Minibinder variants against a Staphylococcaceae glutaredoxin

The target is a glutaredoxin from Staphylococcaceae, a member of a family of small thiol-disulfide redox proteins. The site is a largely helical surface that mixes hydrophobic and charged side chains.

Target sequence: MLNLTYYTRDNCQLCNEGKLQIRLALSELRDNVVKLTEVNIDNDDELQEEYMVRIPVLSDGGNVIQEGILDFVTIYDYVKDNYR

Starting binder, 82 residues: SNEEENREAKVILIRGLRKAIADLRARRRALANGDGSEEELRAAIDFLIIKIRLLIRKLREVAPPDSPEAQEVIAEGERAIQ

Backbone model:
């Protein structure tokens, strides 16, 4: 199971579109292949300092899969390549 | 709701499919004109074909079967990847 983190914020169109791209990618995978944790940066000054100009960010541990504009095919290929 | 989510997904999928078709055609034109690396262009074309197939499949899943806009862009995508 891959543990992915999605850094997002409120009132962010790219974040909303990115979340839909993630859901499209996950819909092509079996259950329990990915655990997605969403982290809203609006409540954390340190996260805002790191991610505010980059948001949204999809990561696998410290490895950034995509940021800004997310594409479900890229996410899907990443998961397929890294899940085993 | 699922209906609202599918309506939103349809918009994003149509936009993405149109862009992928345009990108594919641009890479094919560059290849034909000798612009850039042939190896990189062929790899990009192969990836775009896979991407277009996935976009078409997903768009068929979320769009109503009789959606004129979705059917038009699906047909365009199918022609483009020939």
């Amino acid at each position: 199971m891959l543990n992915l983190t999605y850094y997002t914020r409120d009132n962010c169109q790219l974040c909303n579109e990115g979340k839909l791209q993630i859901r499209l990618a996950l819909s092509e995978l079996r259950d329990n292949v990915v655990k997605l944790t969403e982290v809203n940066i609006d409540n954390d000054d340190e996260l805002q300092e790191e991610y505010m100009v980059r948001i949204p960010v999809l990561s696998d541990g410290g490895n950034v899969i995509q940021e800004g504009i997310l594409d479900f095919v890229t996410i899907y290929d990443y998961v397929k390549d890294n899940y085993r | 709701s699922n209906e609202e989510e599918n309506r939103e997904a349809k918009v994003i999928l149509i936009r993405g499919l149109r862009k992928a078709i345009a990108d594919l055609r641009a890479r094919r034109r560059a290849l034909a004109n000798g612009d850039g690396s042939e190896e990189e262009l062929r790899a990009a074309i192969d990836f775009l074909i896979i991407k277009i197939r996935l976009l078409i499949r997903k768009l068929r899943e979320v769009a109503p079967p009789d959606s004129p806009e979705a059917q038009e862009v699906i047909a365009e995508g199918e022609r483009a990847i020939q």

All structures and outcomes here are computed predictions, not measurements, and real binding may differ. Each step mutates the parent sequence, meaning the best design so far. Mutations are always in the binder, and target residues are marked as such.

Step 1. E5P places a proline in helix 1. The starting binder has no reliable pose on the target, so the contacts of E5 are unknown. The variant is predicted to associate less readily than the parent sequence and is dropped. Its pose is also uncertain, but proline lacks a backbone NH and may disturb the start of the helix.

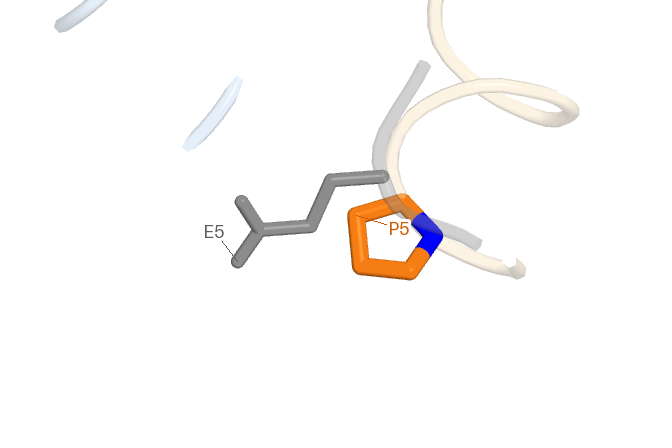
E5P with the old binder laid onto the new pose, the old side chain gray and the new one orange; target residues, blue in close-ups, are too distant to be drawn. In every panel, a dashed line is a polar contact in that particular model; the text goes by what most predictions agree on, which may be fewer bonds.

Step 2. K58N exchanges a helix 2 lysine, whose partners cannot be assigned, for a short neutral amide. Predicted binding suffers, and K58 stays. No dependable pose emerges to explain this, though asparagine's short reach and low helix propensity could both contribute.

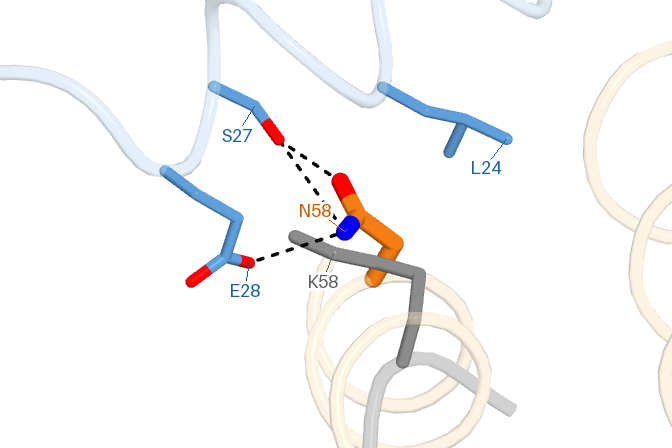
K58N with target L24, S27 and E28.

Step 3. F47Y adds a hydroxyl to a helix 2 ring with undetermined contacts. Introducing it leaves computed affinity about the same, and the parent sequence is kept. The binder still has no settled position, so the tie says little about what this ring does.

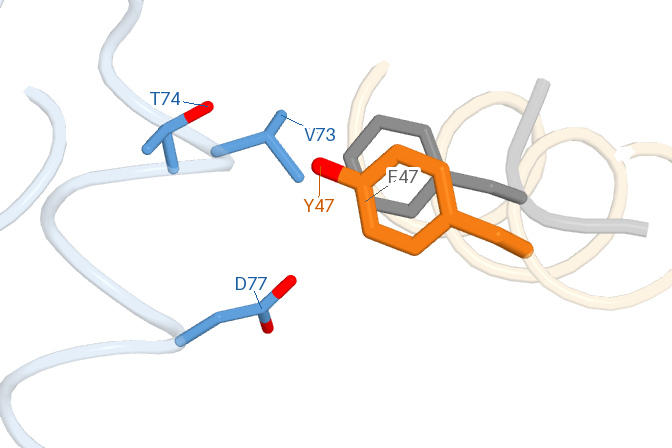
F47Y with target V73, T74 and D77.

Step 4. L54F puts an aromatic ring in place of a helix 2 leucine, again with no known partners. The modelled interaction suffers, and the mutation is discarded. There are no trustworthy contacts to interpret, but the ring may be too bulky for the position.

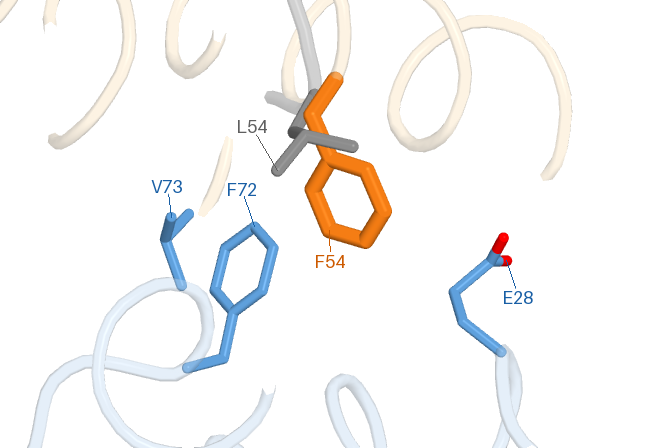
L54F with target E28, F72 and V73.

Step 5. E5K/R57P reverses a charge in helix 1 and places a proline in helix 2, at positions whose contacts are unresolved. Set against the parent sequence, the variant is a weaker predicted binder and is not kept. Its placement remains uncertain. A proline within a helix is a plausible cause, although the two effects cannot be separated.

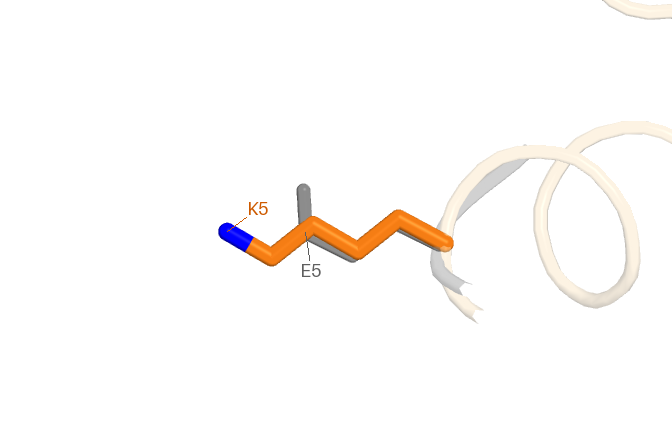
E5K with the old binder laid onto the new pose and no target residue near enough to draw.

Step 6. I12V/F47S shrinks one hydrophobic side chain in helix 1 and another in helix 2, neither with assignable contacts. With both applied, predicted binding is roughly maintained, and the parent sequence stands. The variant also lacks a reliable pose, and losing a ring may cost little when the interface is so poorly defined.

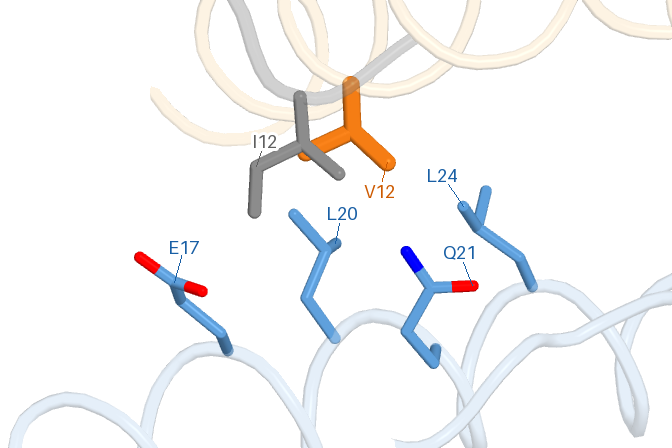
I12V with target E17, L20, Q21 and L24.

Step 7. K51R replaces a helix 2 lysine of unknown contacts with arginine. The variant is expected to associate about as readily as the parent sequence, so K51 stays. The pose is still unresolved, and a tie is reasonable for a swap that preserves a long, positive side chain.

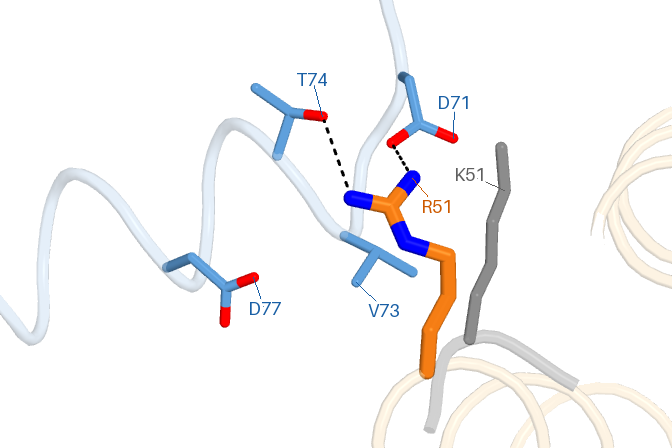
K51R with target D71, V73, T74 and D77.

Step 8. L55N turns a helix 2 leucine with no defined partners into a smaller, polar residue. Predicted binding improves greatly, and this variant becomes the parent sequence. The binder now adopts a well-defined pose, with N55 resting against target F72. Leucine would normally suit an aromatic neighbour, so the explanation may be shape: the smaller amide could let helix 2 settle where leucine obstructs it.

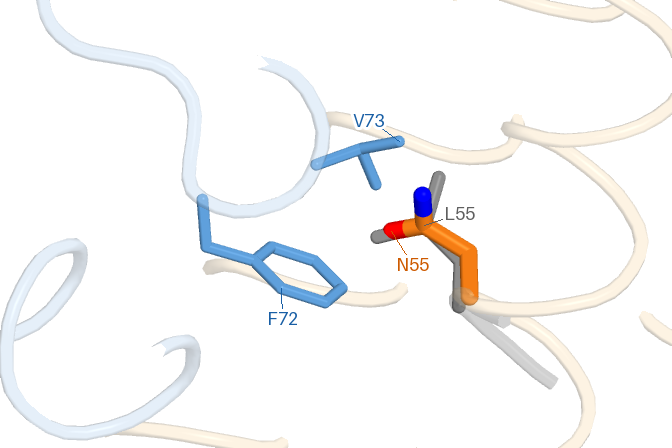
L55N with target F72 and V73.

Step 9. E5A/L13R alters two helix 1 residues: E5, which lies against target L20, and L13, which contacts target L24 and F72. Introducing the pair sharply decreases predicted affinity, and neither is kept. The binder no longer has a reliable pose. Forcing a charged arginine against hydrophobic residues is a likely cause, but the loss of E5 may contribute.

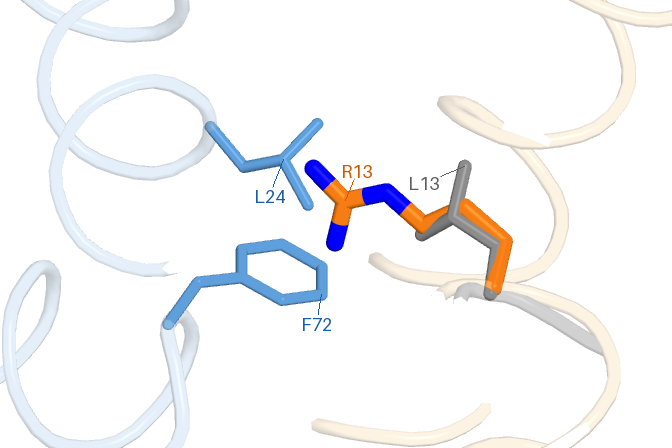
L13R laid onto the earlier design's pose, with target L24 and F72.

Step 10. L13Y changes only the leucine that meets target L24 and F72. The modelled interaction suffers badly, and L13 stays. The pose again becomes uncertain, this time from a change at position 13 alone. Tyrosine and arginine are both larger and more polar than leucine, which suggests a snug, nonpolar space.

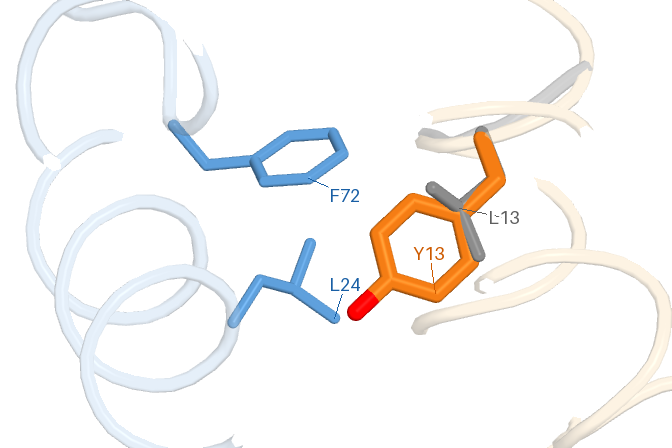
L13Y laid onto the earlier design's pose, with target L24 and F72.

Step 11. A9L enlarges a helix 1 alanine that only grazes target L20 and L24. The variant is a stronger predicted binder than the parent sequence and replaces it. L9 sits firmly against both target leucines, and binder K58 gains a contact with target L24. The longer side chain probably fills a hydrophobic gap that alanine leaves open.

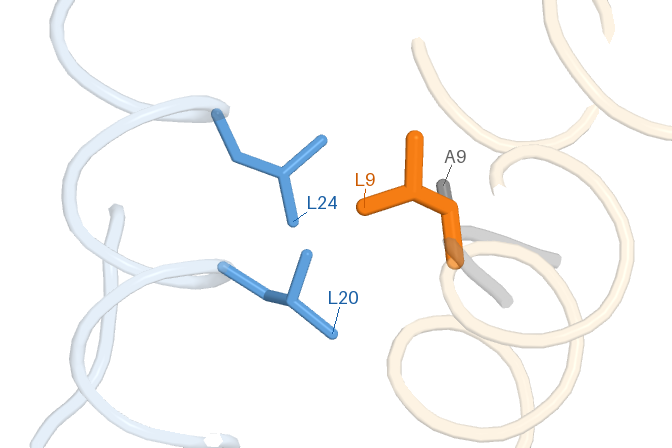
A9L with target L20 and L24.

Step 12. F47T removes the helix 2 ring that now lies across target V73 and D77. With it applied, expected binding is much reduced, and the mutation is dropped. T47 makes no lasting contact with the target. It is probably too short, and its branched shape is unfavorable in helices. The contrast with step 6 suggests that the ring matters once the binder has a defined pose.

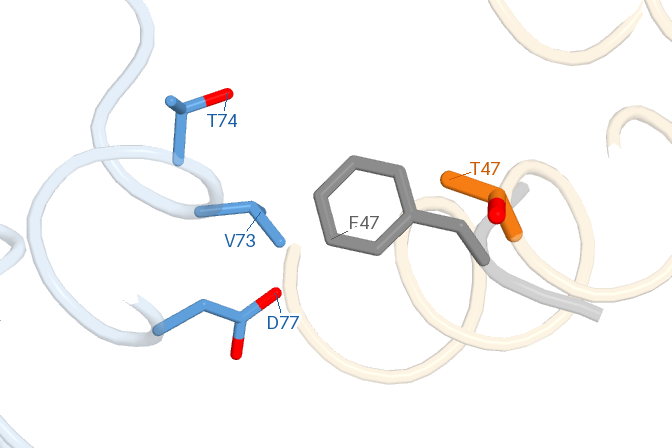
F47T with target V73, T74 and D77.

Step 13. F47M replaces the same ring over target V73 and D77 with a flexible hydrophobic chain. The variant is predicted to associate less readily, so F47 stays. M47 holds no consistent target contact, and binder L54 loses touch with target Y76. The penalty is milder than for threonine, but hydrophobicity alone seems not to substitute for a broad, rigid ring.

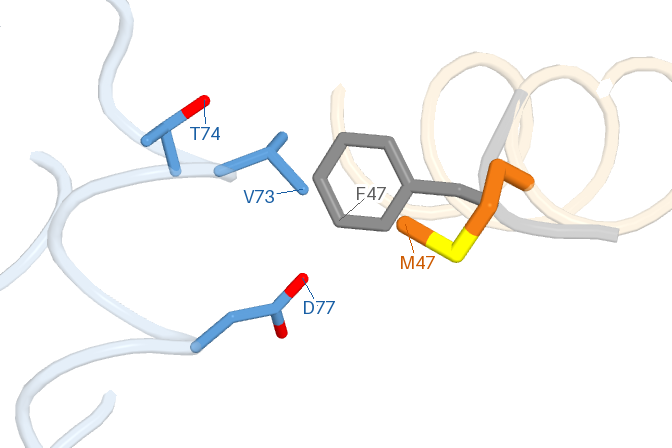
F47M with target V73, T74 and D77.

Step 14. I12L/E76R changes I12, which touches target L20, and E76 in helix 3, which has no regular target partner. Computed binding is essentially unaffected, and neither mutation is carried forward. L12 reaches target E17 as well as L20, while R76 stays out of the interface. Position 12 appears to accept similar aliphatic residues, and an added contact need not bring a gain.

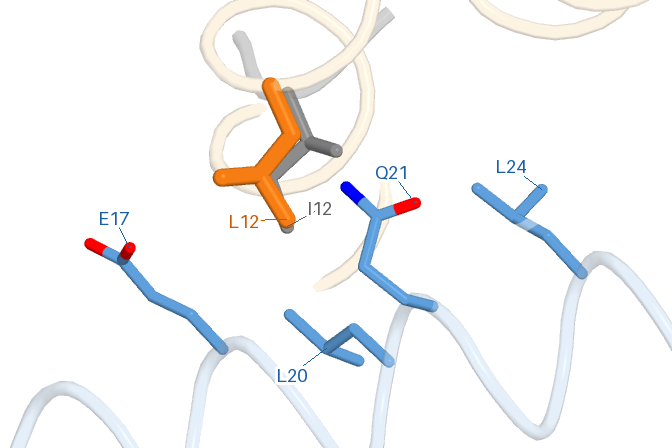
I12L with target E17, L20, Q21 and L24.

Step 15. L54Y replaces the helix 2 leucine that sits among target F72, V73 and Y76. Introducing it greatly decreases predicted affinity, and L54 stays. Of those partners, Y54 retains only target F72. A potentially repulsive approach between binder E61 and target E28 also disappears, evidently without compensating. Together with step 4, this suggests that an aromatic ring fits poorly here, with or without a hydroxyl.

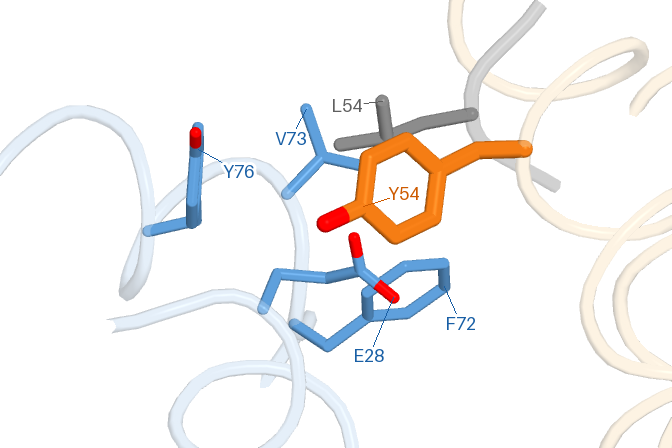
L54Y with target E28, F72, V73 and Y76.

Step 16. I50F/K58H changes two helix 2 residues. I50 has no persistent target contact, whereas K58 lies against target L24, E28 and F72, with a hydrogen bond to target S27 and a salt bridge to E28. The modelled interaction benefits, and both mutations are kept. F50 reaches target V73 and Y76. H58 still touches target L24 and F72, and a hydrogen bond to E28 replaces the lysine's polar links. Elsewhere, binder I12 gains target Q21, binder L54 loses target Y76, and binder E61 is no longer close to target E28. Wider hydrophobic coverage and less repulsion could explain the gain, but neither mutation is tested alone.

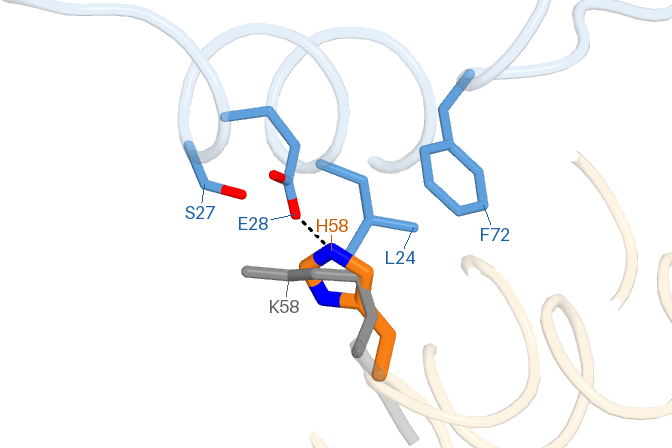
K58H with target L24, S27, E28 and F72.

The best design overall is A9L/I50F/L55N/K58H, which has a confidently modelled interface and is predicted to bind far better than the start.

Final sequence: SNEEENRELKVILIRGLRKAIADLRARRRALANGDGSEEELRAAIDFLIFKIRLNIRHLREVAPPDSPEAQEVIAEGERAIQ

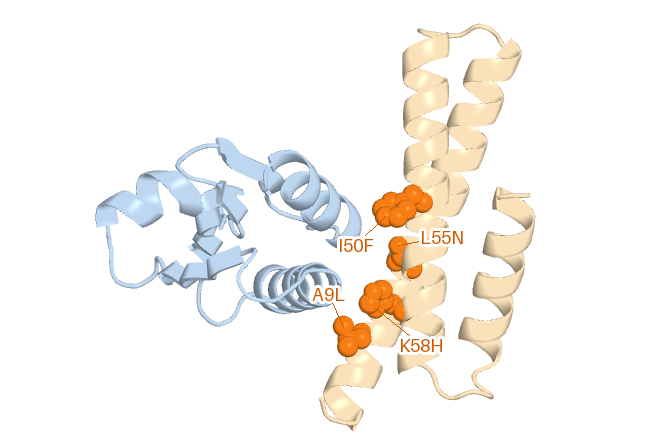
The final complex, with the target pale blue, the binder pale orange and the side chains that differ from the start as orange spheres.

The predictions favor a binder that covers target L20, L24, F72, V73 and Y76 with two helices. On binder helix 1, they favor leucine at 9 and 13 and an aliphatic residue at 12. On helix 2, they favor phenylalanine at 47, leucine at 54 and asparagine over leucine at 55, with F50 and H58 supported as a pair. Modelled salt bridges surround this core, joining binder E5, R15, K51 and R57 to target R23, E17, D71 and E28 respectively, though their individual worth is not established. The predictions disfavor large polar residues at 13, aromatic rings at 54, loss of the ring at 47 and, probably, proline in either helix. Added bulk appears to help where a side chain falls short of the target and to hurt where a leucine already fits closely.